The target is ribosomal silencing factor RsfS from Alphaproteobacteria, a protein that keeps the two ribosomal subunits from joining. The site considered here spans a face of its beta sheet, the neighbouring loops and an adjacent helical stretch.

Target sequence: MAESLAKSLEDDKAEDLLFIDLQGKSSLADFMIIASGRSGRHVAALADHISQEAKKLTGRPASIEGMPNADWVLIDTGDVIVHLFRPEVREFYNLEKIWASDSAHMRDKAH

The binder is an 88-residue minibinder with two main helices.

Starting sequence: SPFAGMSKEEKRQELVAILLEFMEPMRKAFDPFMARVNKEAEKRIAKTPDPNDPAVRRAVKAEVEDDYYDDFAEEKDKIYAEVKRKVQ

Predicted starting complex, target first:
Amino acid sequence: MAESLAKSLEDDKAEDLLFIDLQGKSSLADFMIIASGRSGRHVAALADHISQEAKKLTGRPASIEGMPNADWVLIDTGDVIVHLFRPEVREFYNLEKIWASDSAHMRDKAH
Amino acid sequence: SPFAGMSKEEKRQELVAILLEFMEPMRKAFDPFMARVNKEAEKRIAKTPDPNDPAVRRAVKAEVEDDYYDDFAEEKDKIYAEVKRKVQ
Repeated sequence: MAESLAKSLEDDKAEDLLFIDLQGKSSLADFMIIASGRSGRHVAALADHISQEAKKLTGRPASIEGMPNADWVLIDTGDVIVHLFRPEVREFYNLEKIWASDSAHMRDKAH
Repeated sequence: SPFAGMSKEEKRQELVAILLEFMEPMRKAFDPFMARVNKEAEKRIAKTPDPNDPAVRRAVKAEVEDDYYDDFAEEKDKIYAEVKRKVQ
């Protein structure tokens, strides 16, 4: 499930995709994905596509929050929680800091 | 553990509820920070030779963001200390 959602985000040109394995760090969920969209419109499109992909995989609609602003969108897909941000919002919120010591899987250059 | 006896679905819903509880406080911290940055950035941009140049505007905005970063980081850290306590 999580791999399919990550691939969908990559195919839709989501940026700076971060996969977080929460096993051993939180008892509340197994996996989280954080990614960026270039604009509010791109974030909304990514959210829509993730919801469609999750429904295809699970047979049930995903829960989406934050769509009016599309600055930070939270999507509960059943097994995976997906966060979509505009880049400037993501940088300043830095939500991944909650789990930062053990959790980044991306191998990007320093920026 | 406050989560003992919860199903996997209930645990995930609790995590989502905790995150949603803090989305509004984060926006309340972020929006004033960005408003201060934009106001100060516009003052500095107006004094440049090229106030409509997107590269100049980005550079000045980034400089001002850096000047105000500690104020926003402090408020964010308070919010995340509470989130971190609730999710662990």

Every structure and outcome here is computed rather than measured, with each effect resting on how a structure prediction model rates the interface. Each round edits the parent sequence, meaning the best design so far, and is compared with it. Edits carry forward only when they improve on it.

## Round 1: F30A

What happens when Phe30, in the binder's first helix, is cut back to alanine?

Result: F30A is predicted to leave binding about the same, so Phe30 stays. The ring rests against target Val89, Phe92 and Tyr93, and alanine still reaches both aromatic residues. The contact with target Val89 seems dispensable in this setting.

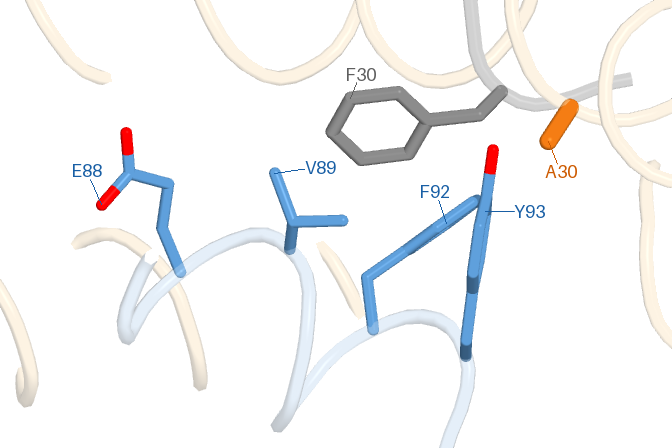
F30A, with the old side chain in gray, the new one in orange, and target Glu88, Val89, Phe92 and Tyr93 in blue. Dashes in these pictures mark polar contacts in a single prediction; the discussion ignores those that don't recur across predictions.

## Round 2: M26N

How does asparagine fare in place of binder Met26, a turn earlier in that helix?

Result: M26N is predicted to weaken binding and is dropped. Methionine lies against target Trp72 and Tyr93, whereas the variant cannot be placed reliably on the target. A short, polar amide is probably a poor partner for these aromatic rings.

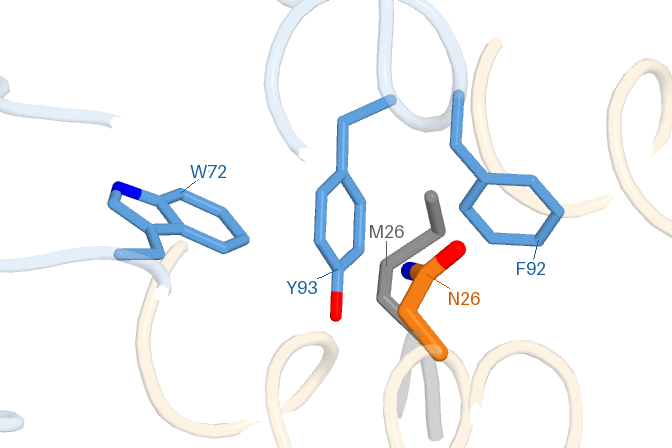
M26N beside target Trp72, Phe92 and Tyr93.

## Round 3: E82A

What does alanine do in place of Glu82, in the binder's second helix?

Result: Predicted binding is essentially unchanged by E82A, and the parent sequence stands. Neither side chain has a steady partner on the target, which may be why the charge matters little. Some contacts shift elsewhere, including a lost salt bridge between binder Asp77 and target Lys97, with no net effect.

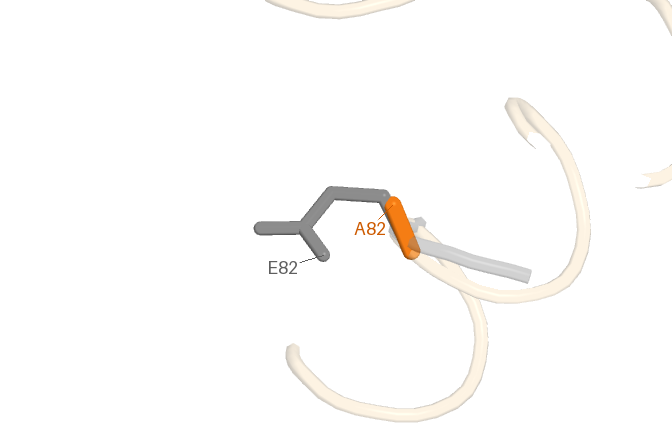
E82A, with no target residue near enough to draw.

## Round 4: K84R

Does it matter whether binder position 84, late in the second helix, holds lysine or arginine?

Result: K84R is predicted to make little difference to binding and is not kept. Both residues touch target Ile98, and arginine adds hydrogen bonds to the backbone of target Lys97 and Ile98. Losses elsewhere, such as binder Val87 leaving target Leu28, may offset them.

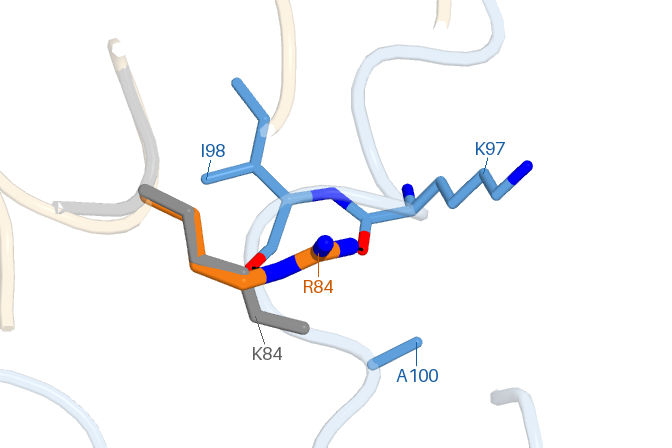
K84R with target Lys97, Ile98 and Ala100.

## Round 5: L15R

What follows when Leu15, in the binder's first helix, becomes arginine?

Result: L15R is predicted to weaken binding, so leucine remains. It nestles against target Leu28 and Ile81, and with arginine there is no dependable model of the complex. The likely cost is pushing a charged group against hydrophobic side chains that cannot replace the water around it.

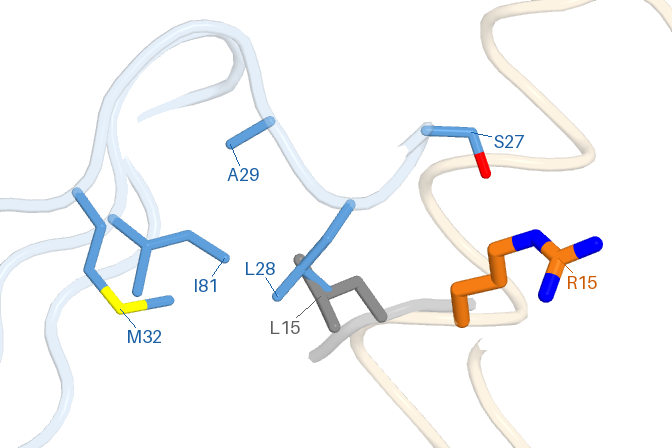
L15R among target Leu28, Ala29, Met32 and Ile81.

## Round 6: V87P

How does the binder respond to proline in place of Val87, at the end of its second helix?

Result: V87P is predicted to weaken binding sharply and is discarded. Valine touches target Leu28 and makes a backbone hydrogen bond to target Ser26, while the variant's position is uncertain. Proline lacks an amide hydrogen and restricts the backbone, so it may distort the helix end that makes these contacts.

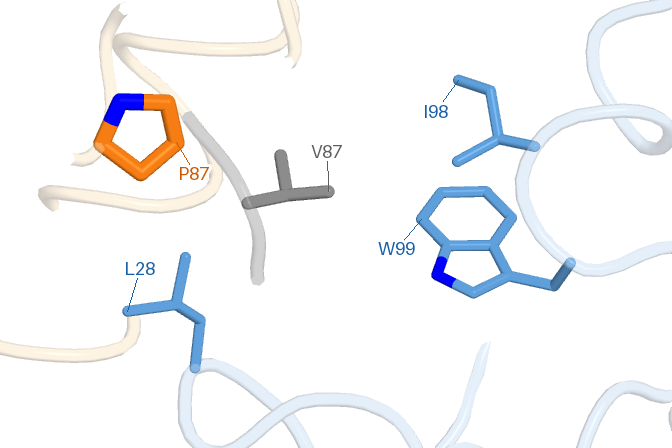
V87P laid onto the earlier design's pose, with target Leu28, Ile98 and Trp99.

## Round 7: M23L

What comes of exchanging Met23, in the binder's first helix, for leucine?

Result: M23L is predicted to strengthen binding and joins the parent sequence. Methionine contacts target Trp72, and leucine keeps that partner while also reaching target Tyr93 and Leu95. Nearby, binder Met26 shifts from target Trp72 to Phe92. The branched, less flexible leucine plausibly fits this hydrophobic patch more snugly.

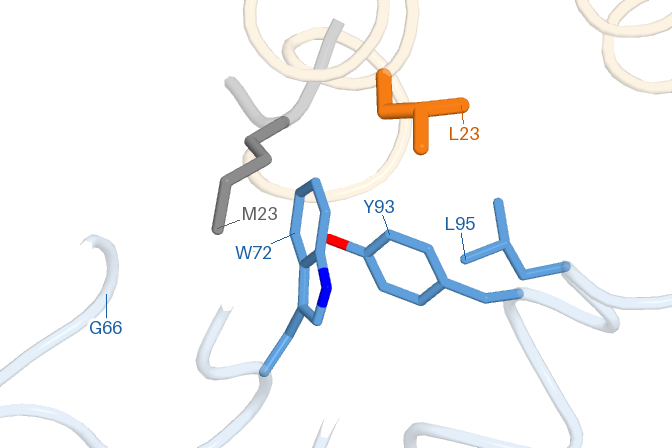
M23L with target Trp72, Tyr93 and Leu95.

## Round 8: Y80A

What is the effect of alanine in place of Tyr80, in the binder's second helix?

Result: With Y80A, binding is predicted to weaken, and the edit is set aside. Tyrosine hydrogen-bonds to the backbone of target Tyr93 and lies against that residue, Leu95, Lys97 and Ile98. Alanine only grazes target Ile98, suggesting that a methyl group covers too little of this surface.

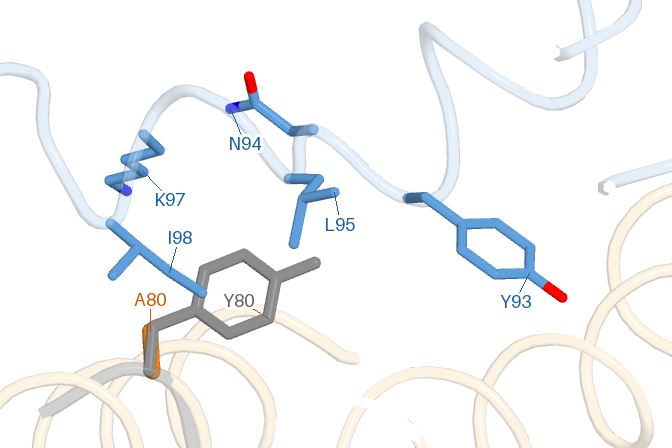
Y80A with target Tyr93, Leu95, Lys97 and Ile98.

## Round 9: Y80I

How does isoleucine do at the same binder position?

Result: Y80I is also predicted to weaken binding, so tyrosine stays. Isoleucine holds on to target Lys97 and Ile98 but gives up Tyr93 and Leu95, along with the hydrogen bond. In this parent sequence, hydrophobic character alone apparently cannot replace tyrosine's reach.

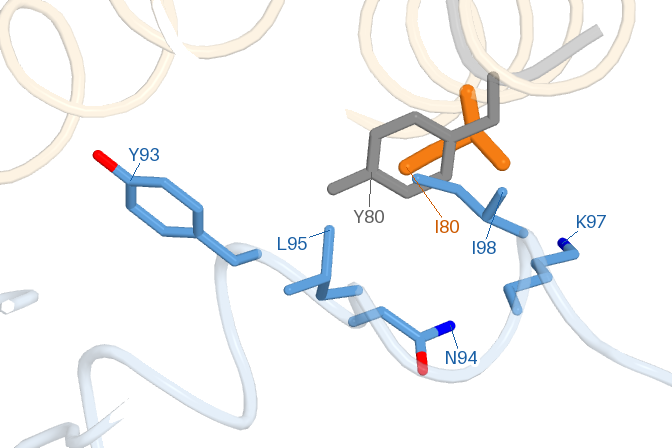
Y80I alongside target Tyr93, Leu95, Lys97 and Ile98.

## Round 10: R27G

What happens when Arg27, in the binder's first helix, becomes glycine?

Result: R27G is predicted to strengthen binding and carries forward. The hydrogen bond from this position's backbone to target Tyr93 survives. Elsewhere, binder Leu19 gains target Met32 and His83, and binder Leu20 gains target Trp72, although binder Tyr80 loses some packing. Glycine usually destabilizes helices, but removing a long side chain may let this one settle better against the sheet.

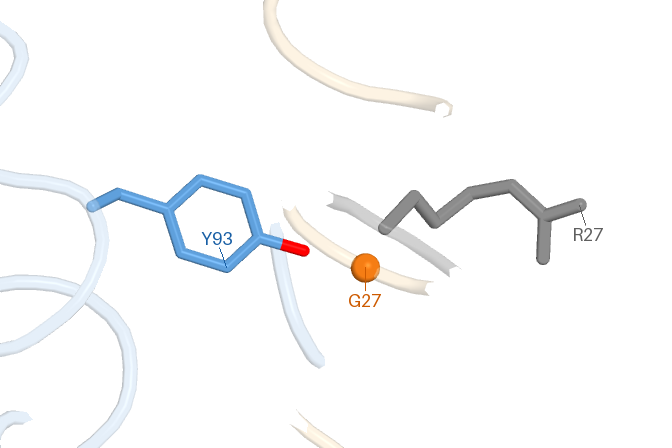
R27G next to target Tyr93.

## Round 11: Y80Q

What does glutamine bring in place of binder Tyr80?

Result: Y80Q is predicted to weaken binding greatly and is not adopted. Glutamine keeps the hydrogen bond to the backbone of target Tyr93, adds one to that of Asn94 and still touches Lys97. Meanwhile, binder Phe22 loses target Ile98, and binder Phe30 loses target Tyr93. Hydrogen bonding here seems unable to make up for poorer hydrophobic packing around it.

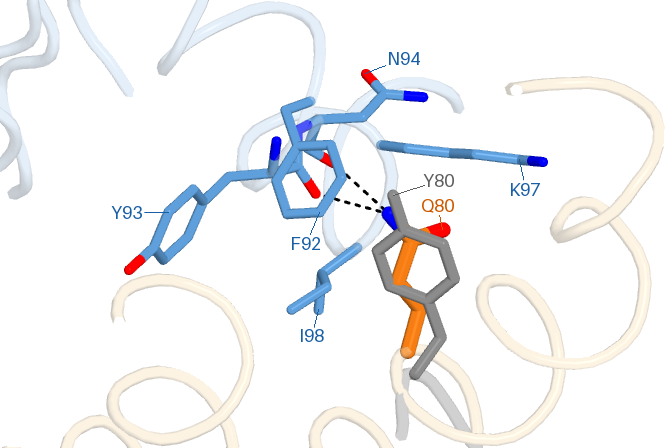
Y80Q with target Tyr93, Asn94 and Lys97.

## Round 12: F22W

How does tryptophan compare with Phe22 in the binder's first helix?

Result: Binding is predicted to weaken with F22W, leaving the parent sequence as it is. Phenylalanine sits against target Tyr93, Leu95 and Ile98, but tryptophan finds no lasting contact. Binder Leu19 also loses target Met32 and His83. The larger ring probably does not fit and unsettles its neighbours.

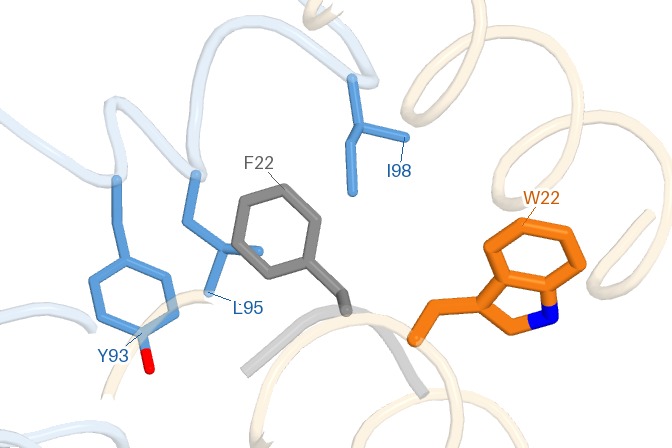
F22W with target Tyr93, Leu95 and Ile98.

## Round 13: L15V

What if binder Leu15 becomes valine?

Result: L15V is predicted to weaken binding severely and is dropped. Where leucine meets target Leu28 and Ile81, the variant yields no trustworthy bound arrangement. Valine is hydrophobic too, but shorter and less suited to a helix, so the position appears to depend on shape as well as chemistry.

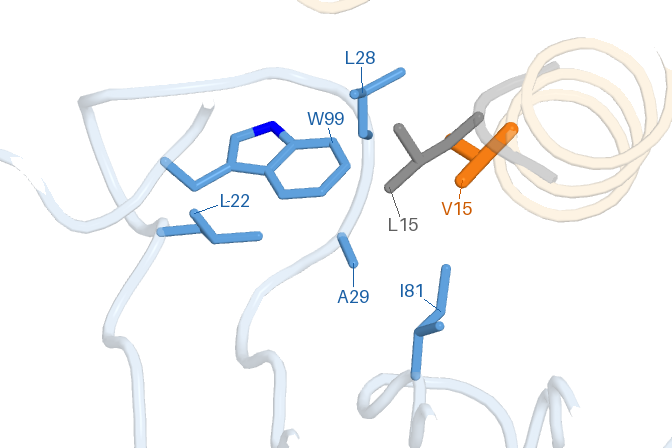
L15V among target Leu22, Leu28, Ile81 and Trp99.

## Round 14: V83T

What does threonine do in place of Val83, in the binder's second helix?

Result: V83T is predicted to strengthen binding and enters the parent sequence. Threonine swaps a methyl group for a hydroxyl and keeps valine's contact with target Ile98. Binder Tyr80 now reaches that residue too, but the hydroxyl shows no new partner, and the contacts do not clearly explain the gain.

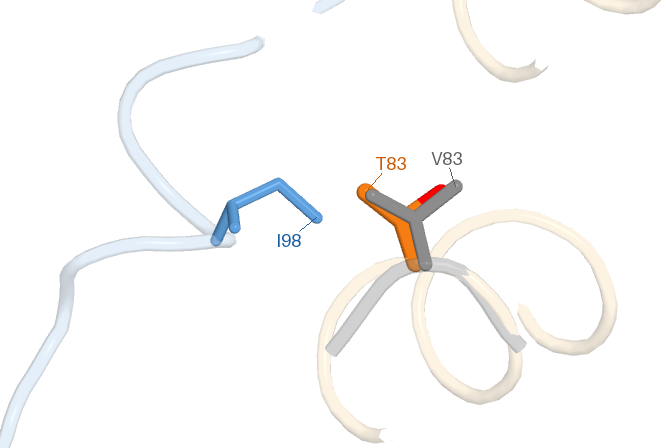
V83T beside target Ile98.

## Round 15: F22Y

How does adding a hydroxyl to binder Phe22, making it tyrosine, play out?

Result: F22Y is predicted to weaken binding by a wide margin, so phenylalanine stays. Tyrosine retains target Tyr93, Leu95 and Ile98 and even hydrogen-bonds to the Tyr93 backbone. However, binder Tyr80 loses target Ile98, and binder Asp31 approaches the like-charged target Asp71. Burying the hydroxyl may also be costly, though the size of the loss is not evident from the contacts.

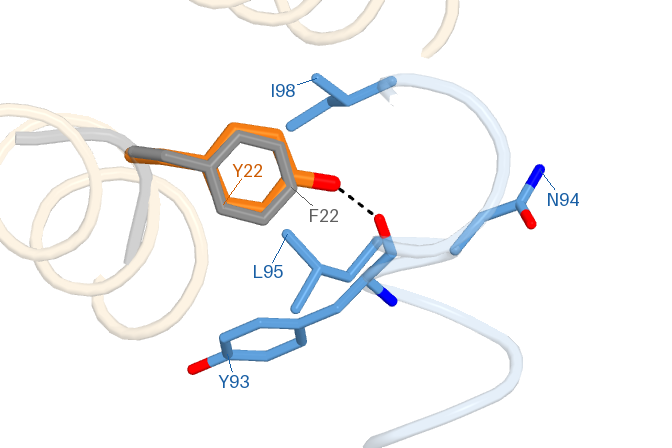
F22Y with target Tyr93, Asn94, Leu95 and Ile98.

## Round 16: E14L

What changes when Glu14, in the binder's first helix, becomes leucine?

Result: E14L is predicted to leave binding much as it was, and the parent sequence is unchanged. Glutamate rests on target Leu28, while leucine only brushes it. Extra hydrophobicity probably offers little where the side chain hardly reaches the target.

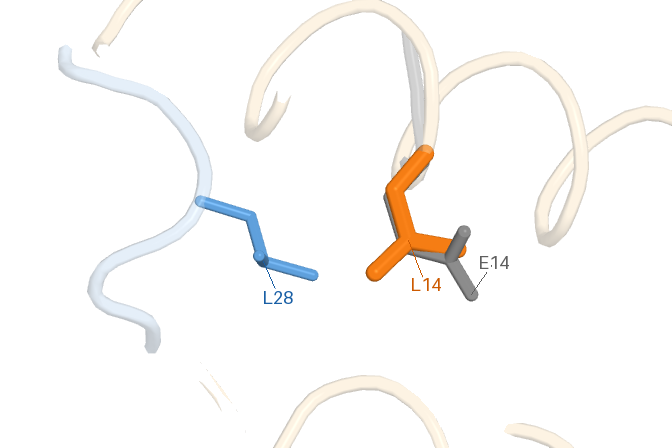
E14L near target Leu28.

## Round 17: E14L, E65Y, F72V and Y80I

What happens when E14L in the binder's first helix is combined with E65Y, F72V and Y80I in its second?

Result: Together these edits are predicted to strengthen binding, and all four carry forward. Binder Leu14 again skims target Leu28. Binder Tyr65 lightly touches target Glu91 and Phe92, where glutamate had no steady contact, and binder Val72 keeps phenylalanine's contact with target Phe92. Binder Ile80 retains only target Lys97. Elsewhere, binder Lys61 gains a salt bridge to target Glu88, while binder Asp77 loses its bridge to target Lys97.

No single edit can take the credit. Y80I alone is unfavorable in an earlier parent sequence, so its cost is either outweighed here or dependent on its surroundings.

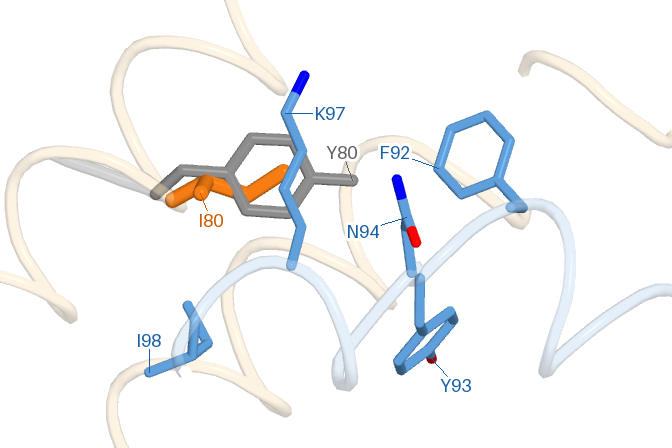
Y80I with target Phe92, Tyr93, Asn94, Lys97 and Ile98.

## Round 18: K11I, L15I, L23Y and A29G

How does the binder fare with K11I, L15I, L23Y and A29G together in its first helix?

Result: This set is predicted to weaken binding drastically and is discarded. In the parent sequence, binder Lys11 and Leu15 share target Leu28, binder Leu23 meets target Trp72, Leu74, Phe85 and Tyr93, and binder Ala29 touches target Phe92. The variant has no convincing placement. Altered branching at 15, crowding at 23 or a looser helix at 29 could each contribute.

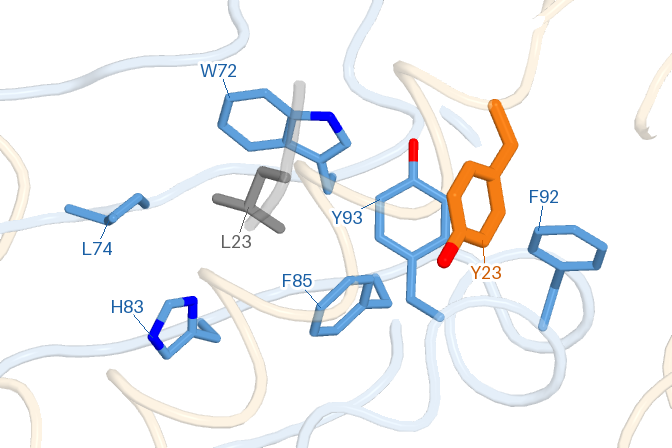
L23Y laid onto the earlier design's pose, with target Trp72, Leu74, Phe85 and Tyr93.

## Round 19: L14Y, L15H, L19F and F30S

What is the joint effect of L14Y, L15H, L19F and F30S on the same binder helix?

Result: Binding is predicted to weaken steeply, and none of the edits is kept. Binder Leu14 is peripheral, but Leu15 covers target Leu28 and Ile81, binder Leu19 lies across the target's sheet, and binder Phe30 meets target Glu88, Val89, Phe92 and Tyr93. The edited complex is too uncertain to interpret. L15H is a plausible suspect given the other results at that position, but its effect is not isolated.

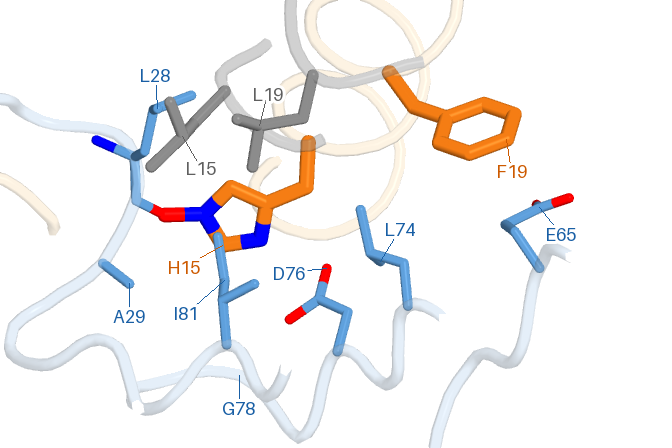
L15H and L19F with target Leu28, Leu74, Asp76 and Ile81.

## The best design

The best design comes from round 17 and is predicted to bind far more strongly than the start. It carries E14L, M23L, R27G, E65Y, F72V, Y80I and V83T.

Final sequence: SPFAGMSKEEKRQLLVAILLEFLEPMGKAFDPFMARVNKEAEKRIAKTPDPNDPAVRRAVKAEVYDDYYDDVAEEKDKIIAETKRKVQ

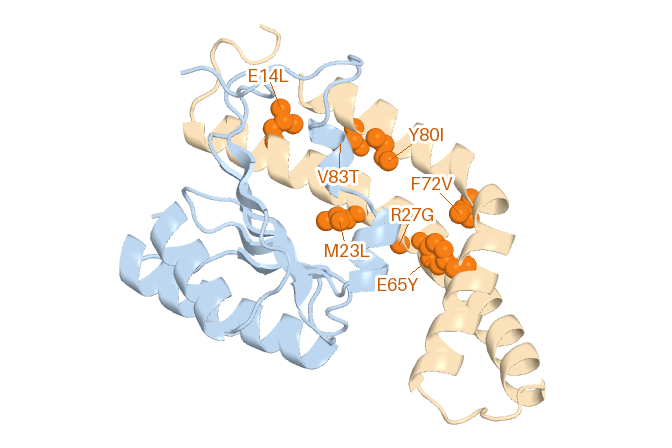
The final complex, with the target in pale blue, the binder in pale orange and side chains that differ from the start as orange spheres.

## What RsfS wants from a binder

The predictions favor a closely fitted hydrophobic face on the binder's first helix. That means leucine at 15 against target Leu28 and Ile81, phenylalanine at 22 against target Tyr93, Leu95 and Ile98, and leucine at 23 by target Trp72 and Tyr93. Methionine is preferred to asparagine at binder position 26, and glycine to arginine at 27, while 30 tolerates alanine. Binder Val16, Leu19 and Leu20 cover the sheet, and binder Lys8 and Arg12 form salt bridges with target Asp30 and Asp76, respectively, though none of these is tested alone.

On the second helix, the predictions favor threonine at 83 beside target Ile98, and valine over proline at 87, where the backbone bonds to target Ser26. Binder position 80 seems to depend on context: tyrosine beats every single replacement tried, yet the best design has isoleucine as part of a combination.

The binder changes to avoid, by these predictions, are charge or a shorter branched side chain at 15, a larger or hydroxylated ring at 22, a polar amide at 26 or 80, and proline at 87. Added hydrogen bonds at 22, 80 and 84 bring no predicted gain, so preserving the hydrophobic fit appears to matter more.